Engineer: The target is the protein component of ribonuclease P from Oscillospiraceae: MSDALTLKEKREFSRAYKRGRSFVSPLLVTYVIKNNSNNLRYGITTGKKIGKAVQRNRARRVIRAAFYMLEGNLKQGYDIVFVARGKTPYVKSTEVLSCMQSHLKTAGLIIED

The starting binder is a nanobody of 119 residues: ELQLVESGGGLVQAGGSLTVSCAASGFTISGRNMGWSRQAPGKERELVAAIFGRVPPQYADTVKGRFTISRDNAKNTLYLQMNSLKPEDTAMYYCAKYLTAGVDSVQYWGQGTQVTVSG

Here is the predicted structure of the unmutated complex.
């Protein structure tokens, strides 16, 4: 079983922003870049424009819940950064899941069984 | 090719227990979205239990506390442990593999295994 690892370093986020592919929807921005490992890694960012700590924490929670529903169907060897948008704290994780899957499918990360 | 093969169904007395199994081939069940649904005669198929990634297992209200879904990744097999069985649990039980998103979208169904609860 290969649970995804969490990105920890600012340089890992910066690499995704600068060199990764980006996918934008009203509820979510997704950056994807290959890494040189056998691991899937992810991070979540929220900006001050999202709202106060409560809104930022909820945005993080709904994105994480959506990712946890998809992670077992994702290819290894990538770093993913999810960025919350203004509407993210006010929707259900299933709405985030829909756009997240679209982004990752277009990025080629979905395993097609 | 993908296959889901259920087994372990049968006749059991009310209050009894039964485990049904779903052997998967053609893909790895680890991390995939899987579940059990059932269909009684004259009724619509209904979700019984599901495992979606790392999200805690979900259960129909009618089976909570009595049924447990699990998987053995080494055997590539999904299980449903059914305890305290009631006549209303009588149904054909189907293993399902879901698409990557959308709990409403089953990609593959097994052929089913009959569970009959008497008394």
């Amino acid at each position: 079983m290969s649970d995804a690892l969490t990105l920890k370093e600012k340089r890992e986020f910066s690499r995704a922003y600068k060199r990764g592919r980006s996918f934008v929807s009203p509820l979510l921005v997704t950056y994807v870049i290959k890494n040189n490992s056998n691991n899937l890694r992810y991070g979540i960012t929220t900006g001050k424009k999202i709202g106060k700590a409560v809104q930022r924490n909820r945005a993080r929670r709904v994105i994480r819940a959506a990712f946890y529903m998809l992670e077992g169907n994702l290819k290894q060897g990538y770093d993913i950064v999810f960025v919350a948008r203004g509407k993210t704290p006010y929707v259900k994780s299933t709405e985030v899941l829909s756009c997240m899957q679209s982004h990752l499918k277009t990025a080629g990360l979905i395993i097609e069984d | 090719e993908l296959q889901l093969v259920e087994s372990g169904g049968g006749l059991v007395q009310a209050g009894g227990s039964l485990t049904v199994s779903c052997a998967a081939s053609g893909f790895t069940i680890s991390g995939r979205n899987m579940g059990w649904s059932r269909q009684a005669p004259g009724k619509e198929r209904e979700l019984v239990a599901a495992i979606f990634g790392r999200v805690p297992p979900q259960y129909a209200d009618t089976v909570k506390g009595r049924f447990t879904i699990s998987r053995d990744n080494a055997k590539n097999t999904l299980y449903l442990q059914m305890n305290s069985l009631k006549p209303e649990d009588t149904a054909m039980y189907y293993c399902a593999k879901y698409l990557t998103a959308g709990v409403d979208s089953v990609q593959y169904w097994g052929q089913g295994t009959q569970v009959t609860v008497s008394g």

Where does it sit?

Analyst: Against a helical stretch of the target that includes Y68, M69, E71 and N73. It also reaches the target's helical L97 and Q101, and loop residues near both ends, including D3, I110 and D113. Numbering is sequential along each chain, with no antibody scheme. Every structure and outcome here comes from computation rather than measurement.

Engineer: Take the binder mutations G31R, R54L and T100I. G31 grazes target G72 and N73, R54 in CDR2 forms salt bridges with D3 and E71, and T100 in CDR3 hydrogen-bonds to Q101. Is this variant predicted to outperform the start?

Analyst: No, it underperforms badly in the prediction, with no reliable pose. Leucine cannot replace those salt bridges, which may contribute, but the three mutations are not separated. The start remains the working design.

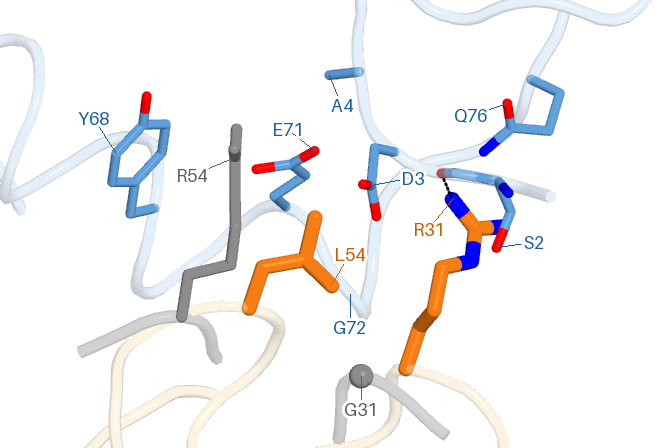
R54L and G31R near target D3, Y68, E71 and G72, with old side chains gray, new ones orange and target residues blue. Only one of the repeated predictions is pictured each time, with dashes for its possible hydrogen bonds; the description keeps to bonds found in a majority of the models.

Engineer: In CDR1, R32 pairs with target D113 and N33 hydrogen-bonds to the backbone of M69. In CDR3, A101 rests against target L97 and Q101. Do R32Y, N33M and A101E leave predicted binding unchanged?

Analyst: No, predicted binding drops sharply, and the binder's placement is uncertain. Losing a salt bridge or putting a charge beside target L97 could each be costly.

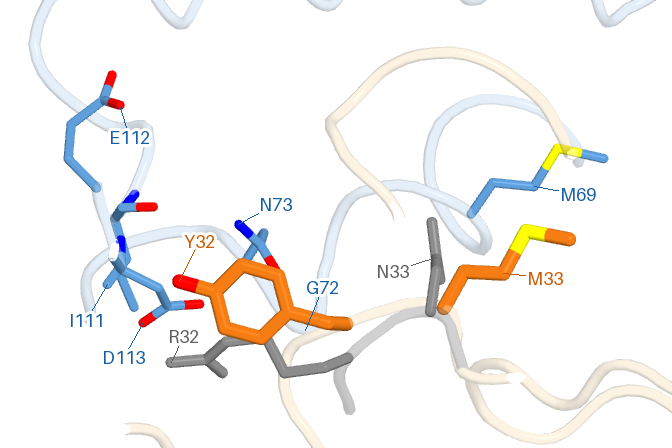
R32Y and N33M overlaid on the working design's pose, near target M69, N73 and D113.

Engineer: G31 makes only glancing contact, while K97 in CDR3 forms a salt bridge with target D113. How do G31N and K97R affect the modelled bound state?

Analyst: It is predicted to be strongly destabilised, with no dependable pose. Arginine keeps the positive charge, so its shape or the loss of glycine's flexibility may be responsible.

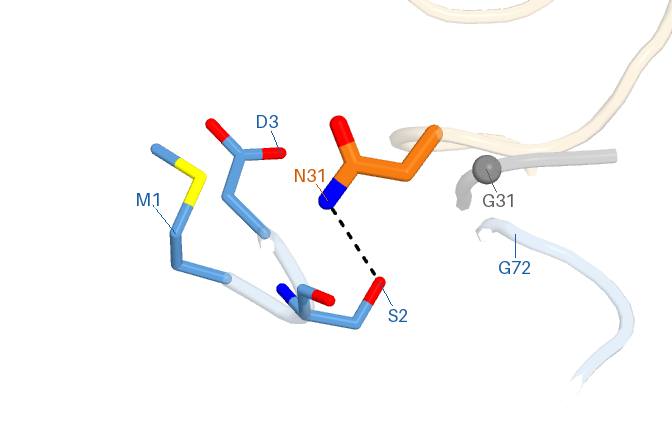
G31N beside target M1, D3 and G72.

Engineer: S30 in CDR1 brushes target M1 and G72, G31 brushes G72 and N73, and T100 lies against N73, Q101 and I110. Is binding expected to be better with S30W, G31S and T100Q?

Analyst: No, it is expected to be far worse. All three residues grow, so crowding is plausible, but there is no trustworthy pose to confirm it.

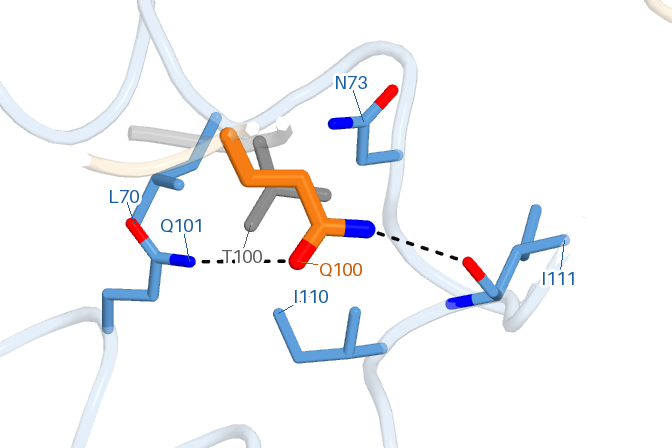
T100Q among target L70, N73, Q101 and I110.

Engineer: S30G and G53A change residues with only light contacts, G53's being from CDR2 to target Y68. Does this variant outperform the working design in the prediction?

Analyst: No, its predicted binding is weaker. It cannot be placed confidently, so the contacts offer no explanation.

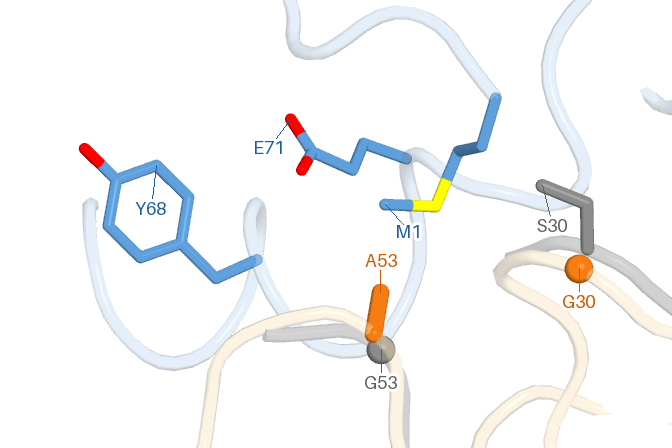
G53A and S30G near target M1, Y68 and E71.

Engineer: N33 hydrogen-bonds to the backbone of target M69, and V55 in CDR2 leans on that same methionine. Do N33A and V55Y leave computed binding unchanged?

Analyst: No, computed binding goes up, and this becomes the working design. Y55 covers target A65, Y68 and M69, while A33 has no steady contact. The binder's A101 also gains target M69, and T100 loses N73. The larger ring probably suits this hydrophobic helix face, although its effect is not isolated from N33A.

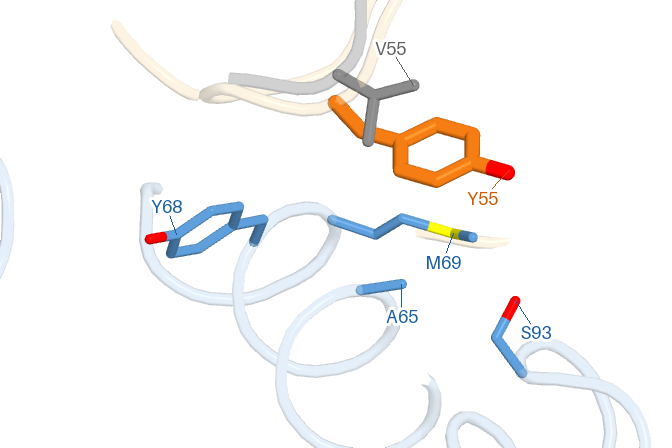
V55Y beside target A65, Y68 and M69.

Engineer: F52 in CDR2 rests on target M69, and G53 skims Y68 and M69. What do F52D and G53A do to the modelled bound state?

Analyst: They greatly destabilise it in the prediction, leaving no clear pose. A charged aspartate is probably a poor partner for methionine, though G53A may contribute too.

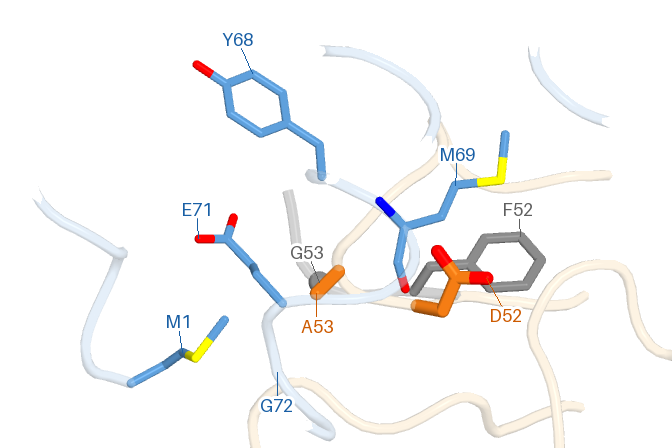
F52D and G53A overlaid on the working design's pose, near target Y68, M69 and E71.

Engineer: R54 forms salt bridges with target D3 and E71, and both contacts and hydrogen-bonds to Y68. Is the binder predicted to bind better with R54T alone?

Analyst: No, predicted binding is far worse, with no reliable placement. This single mutation shows that the position matters. Threonine presumably lacks both the reach and the charge to engage those acidic residues.

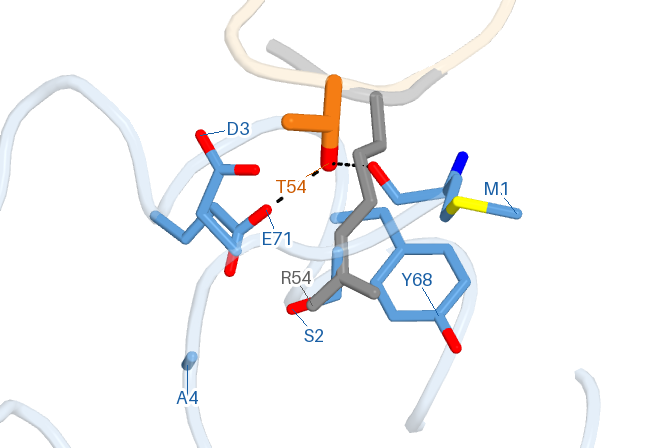
R54T near target D3, Y68 and E71.

Engineer: F52 touches target M69, and Y55 spans A65, Y68 and M69. Is a variant with F52Y and Y55L expected to outperform the working design?

Analyst: No, it is expected to underperform. Y52 makes no steady contact, and L55 keeps target Y68 and M69 but misses A65. The binder's R32 also loses its hydrogen bond to N73, and A101 its contact with L97. Reduced coverage of the helix is a plausible cause.

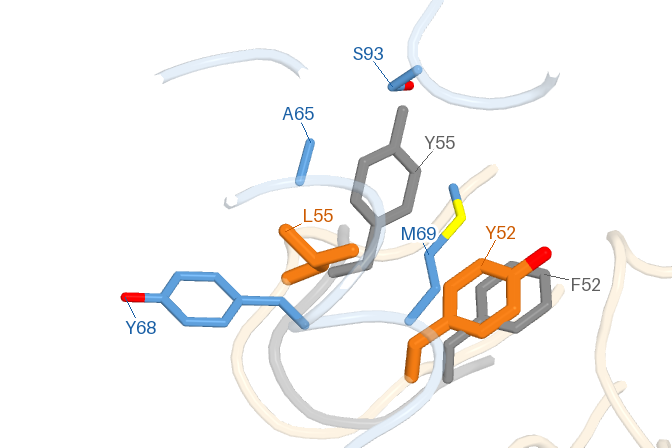
Y55L and F52Y beside target A65, Y68 and M69.

Engineer: F27 in CDR1 lies against target D113. Does F27M leave predicted binding unchanged?

Analyst: No, predicted binding goes down. M27 still touches target D113, but K97 no longer packs against that aspartate, and R32 loses its hydrogen bond to N73. In this design, the ring may help position those binder side chains.

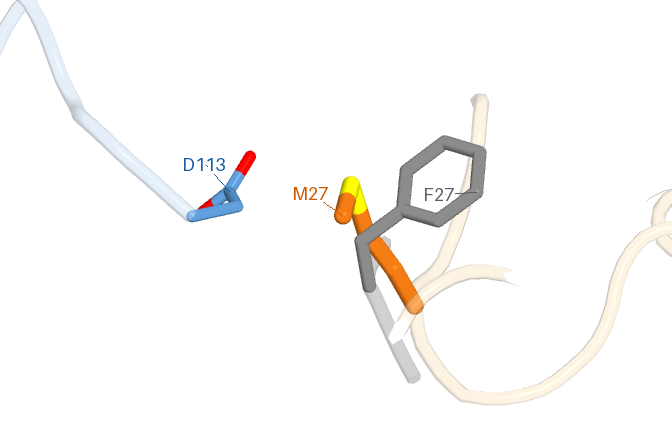
F27M beside target D113.

Engineer: Consider S30Y, R54Y and G102A. S30 grazes target M1 and G72, R54 pairs with D3 and E71, and G102 in CDR3 grazes L97 and Q101. How does the modelled bound state respond?

Analyst: It is predicted to be destabilised. Both tyrosines hydrogen-bond to target D3, and Y54 spreads over the target's N-terminus, Y68, E71 and G72. However, R54's salt bridges disappear, as does T100's hydrogen bond to Q101. The broader contact apparently fails to compensate.

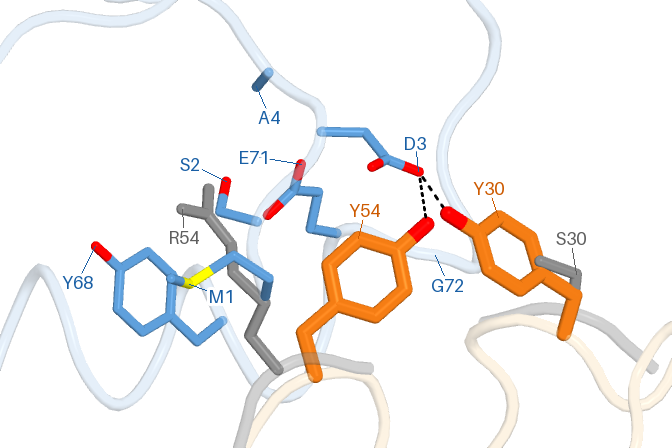
R54Y and S30Y near target M1, D3, Y68 and E71.

Engineer: F27 touches target D113. In CDR3, Y98 has no steady target contact and T100 hydrogen-bonds to Q101. Is computed binding better with F27M, Y98L and T100G?

Analyst: Yes, computed binding is better, and all three enter the working design. M27 keeps target D113, the backbone of L98 hydrogen-bonds to N73, and G100 lightly brushes the helices. R32 loses its bond to the backbone of target G72, and A101 its contact with M69. Since F27M alone is unfavourable, the gain probably involves the CDR3 mutations, perhaps by letting the loop's backbone settle against the target.

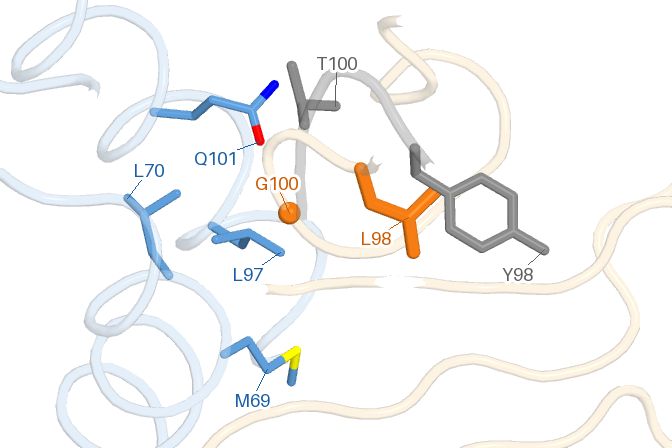
T100G and Y98L with target M69, L70, L97 and Q101.

Engineer: G53 now has no steady contact with the target. Is the G53H variant predicted to outperform the working design?

Analyst: Yes, it outperforms in predicted binding, and G53H is carried forward. H53 rests against target M1 and E71 and hydrogen-bonds to D3. R54 loses its packing against E71 but keeps the salt bridge. The polar ring seems to fill unused space beside this acidic patch.

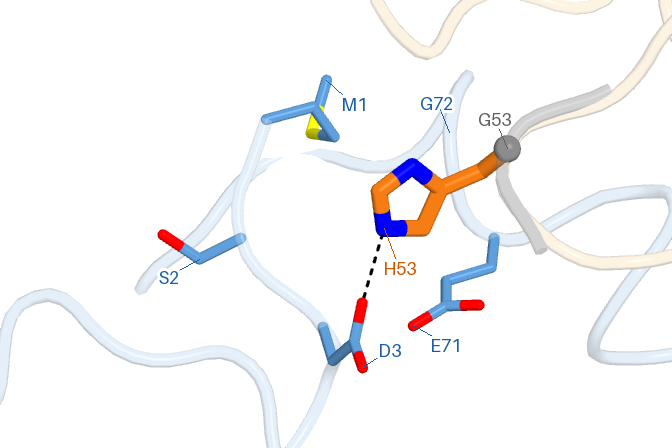
G53H among target M1, D3 and E71.

Engineer: The backbone of A33 now hydrogen-bonds to target N73, and F52 still sits on M69. Do A33E and F52Q leave expected binding unchanged?

Analyst: No, expected binding falls steeply, and no convincing pose emerges. Glutamate may fit poorly so near the helix, and glutamine gives up the aromatic surface against methionine. Either could be responsible.

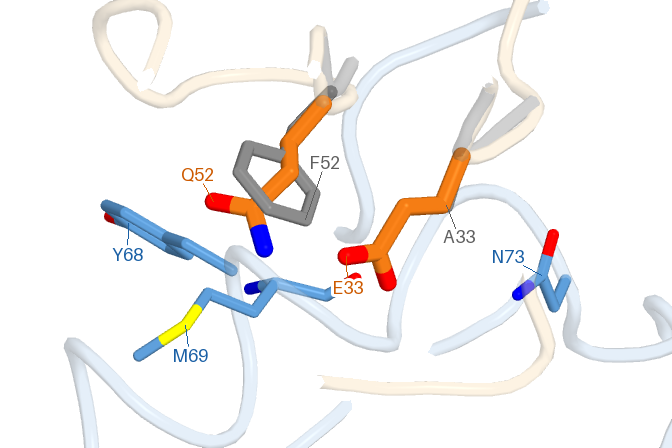
A33E and F52Q overlaid on the working design's pose, near target Y68, M69 and N73.

Engineer: M27 contacts target D113, and S30 just reaches M1. How would you characterise the modelled bound state with M27V and S30T?

Analyst: The prediction is that it is destabilised. Both positions keep their contacts, but R32 loses its hydrogen bond to target N73, and L99 its contact with target L70. The branched side chains may act indirectly by shifting the binder's loops.

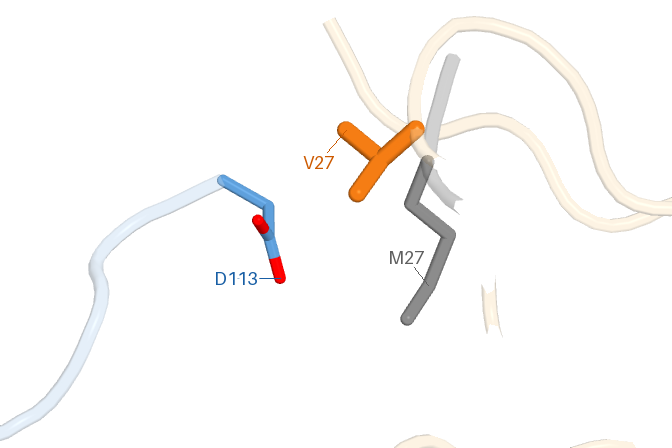
M27V beside target D113.

Engineer: R54 pairs with target D3 and E71, while Y55 covers A65, Y68 and M69. Is predicted binding better with R54H and Y55N?

Analyst: No, it is predicted to be much worse, and the pose is unresolved. Histidine is short and mostly neutral, and asparagine is small and polar, so both charge pairing and hydrophobic coverage probably suffer.

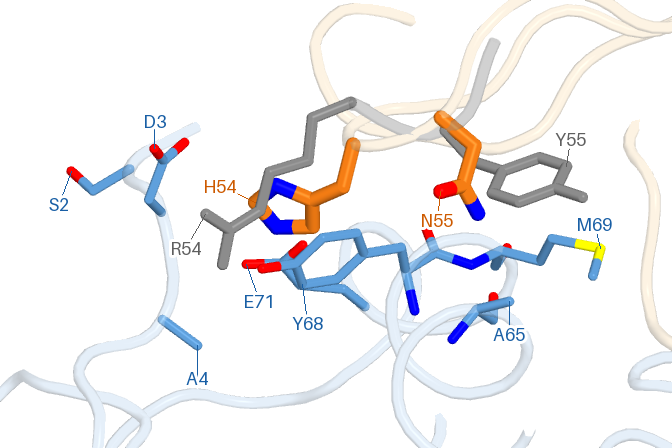
R54H and Y55N overlaid on the working design's pose, near target D3, Y68, M69 and E71.

Engineer: R32 hydrogen-bonds to target N73, lies against I111 and pairs with D113. F52 touches target M69. Is a variant with R32K and F52Y computed to outperform the working design?

Analyst: No, its computed binding is far weaker. Y52 keeps target M69, but K32 only skims G72 and N73. The binder also loses A33's bond to N73, H53's packing against E71 and K97's against D113, although its Q107 gains a bond to the backbone of target I111. Positive charge alone seems insufficient at position 32, but F52Y may share the blame.

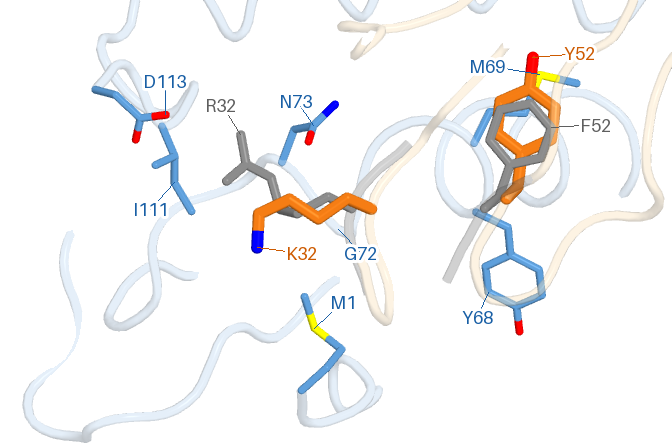
R32K and F52Y with target M69, N73, I111 and D113.

Engineer: R32F alone replaces that same arginine, with its links to target N73, I111 and D113. Does it leave predicted binding unchanged?

Analyst: No, predicted binding goes down a long way. F32 touches target M1, G72, N73 and I111, but supplies neither the hydrogen bond nor the salt bridge. The binder also loses A33's bond to N73, H53's contact with M1 and K97's packing against D113. Arginine's polar contacts probably help align the wider interface.

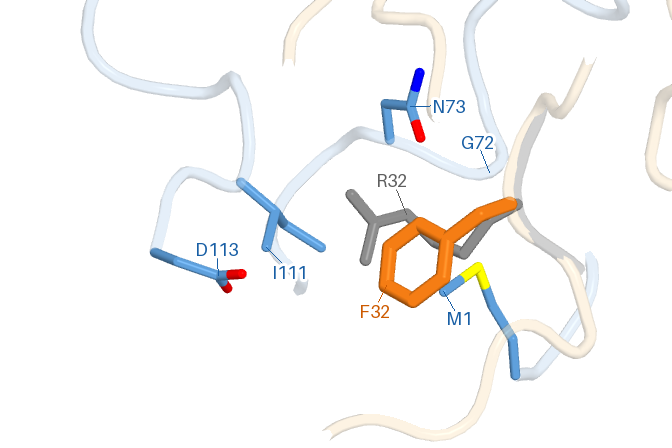
R32F among target M1, G72, N73, I111 and D113.

Engineer: K97 pairs with target D113. L99 in CDR3 nestles against target L70, Q101 and I110, with its backbone bonded to N73. How do K97E and L99Y affect the modelled bound state?

Analyst: It is predicted to be severely destabilised. E97 puts a negative charge near target D113, and Y99 touches N73 and I110 but loses L70, Q101 and the backbone bond. M27 also loses target D113, and R32 its hold on N73 and I111. Charge repulsion and an oversized ring are both plausible causes.

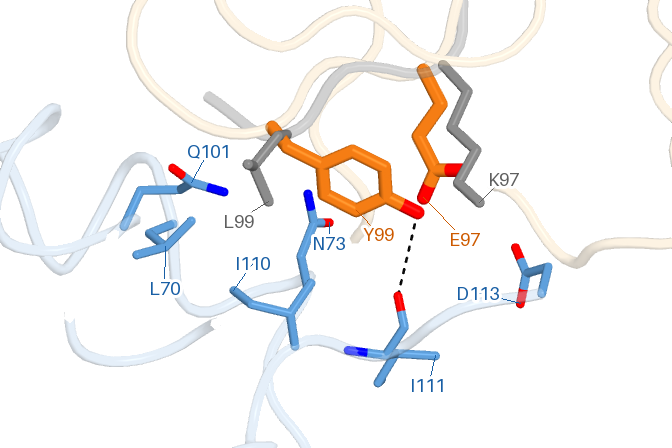
L99Y and K97E near target L70, N73, I110 and D113.

Engineer: Which design comes out best overall?

Analyst: The one carrying F27M, N33A, G53H, V55Y, Y98L and T100G. It is predicted to bind far better than the start, with moderate confidence in the modelled interface: ELQLVESGGGLVQAGGSLTVSCAASGMTISGRAMGWSRQAPGKERELVAAIFHRYPPQYADTVKGRFTISRDNAKNTLYLQMNSLKPEDTAMYYCAKLLGAGVDSVQYWGQGTQVTVSG

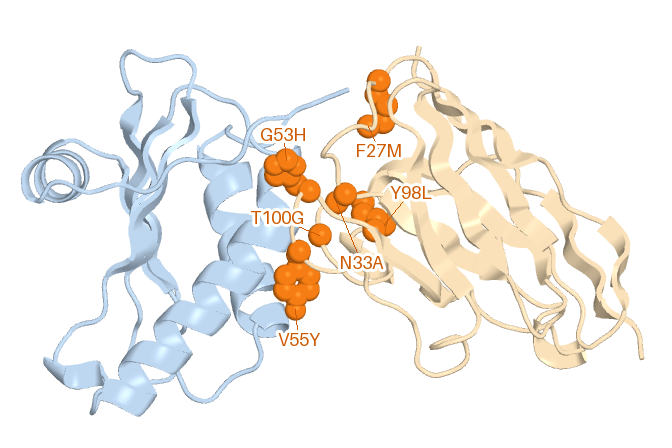
The whole final complex, with the target pale blue, the binder pale orange and side chains that differ from the start as orange spheres.

Engineer: What does this target want from a binder?

Analyst: The predictions favour positive charges facing the acidic residues at either side of the site, with hydrophobic coverage between them. On one side, the binder's R54 pairs with target D3 and E71, helped by the polar ring of H53. On the other, its R32 and K97 pair with target D113. Single mutations directly support arginine at 32 and 54 and histidine at 53.

In between, they favour phenylalanine at binder position 52 and tyrosine at 55 around target M69, and leucine at 99 against target L70 and I110. The backbones of binder residues 33, 98 and 99 hydrogen-bond to target N73, perhaps helped by small residues at 33 and 100. These preferences are less certain because they come from combined mutations.

The predictions argue against trading salt bridges for broader aromatic contact, placing an acid beside target D113, or presenting small polar side chains to M69. Even swaps between lysine and arginine deserve caution, since the variants containing them are predicted to bind far worse.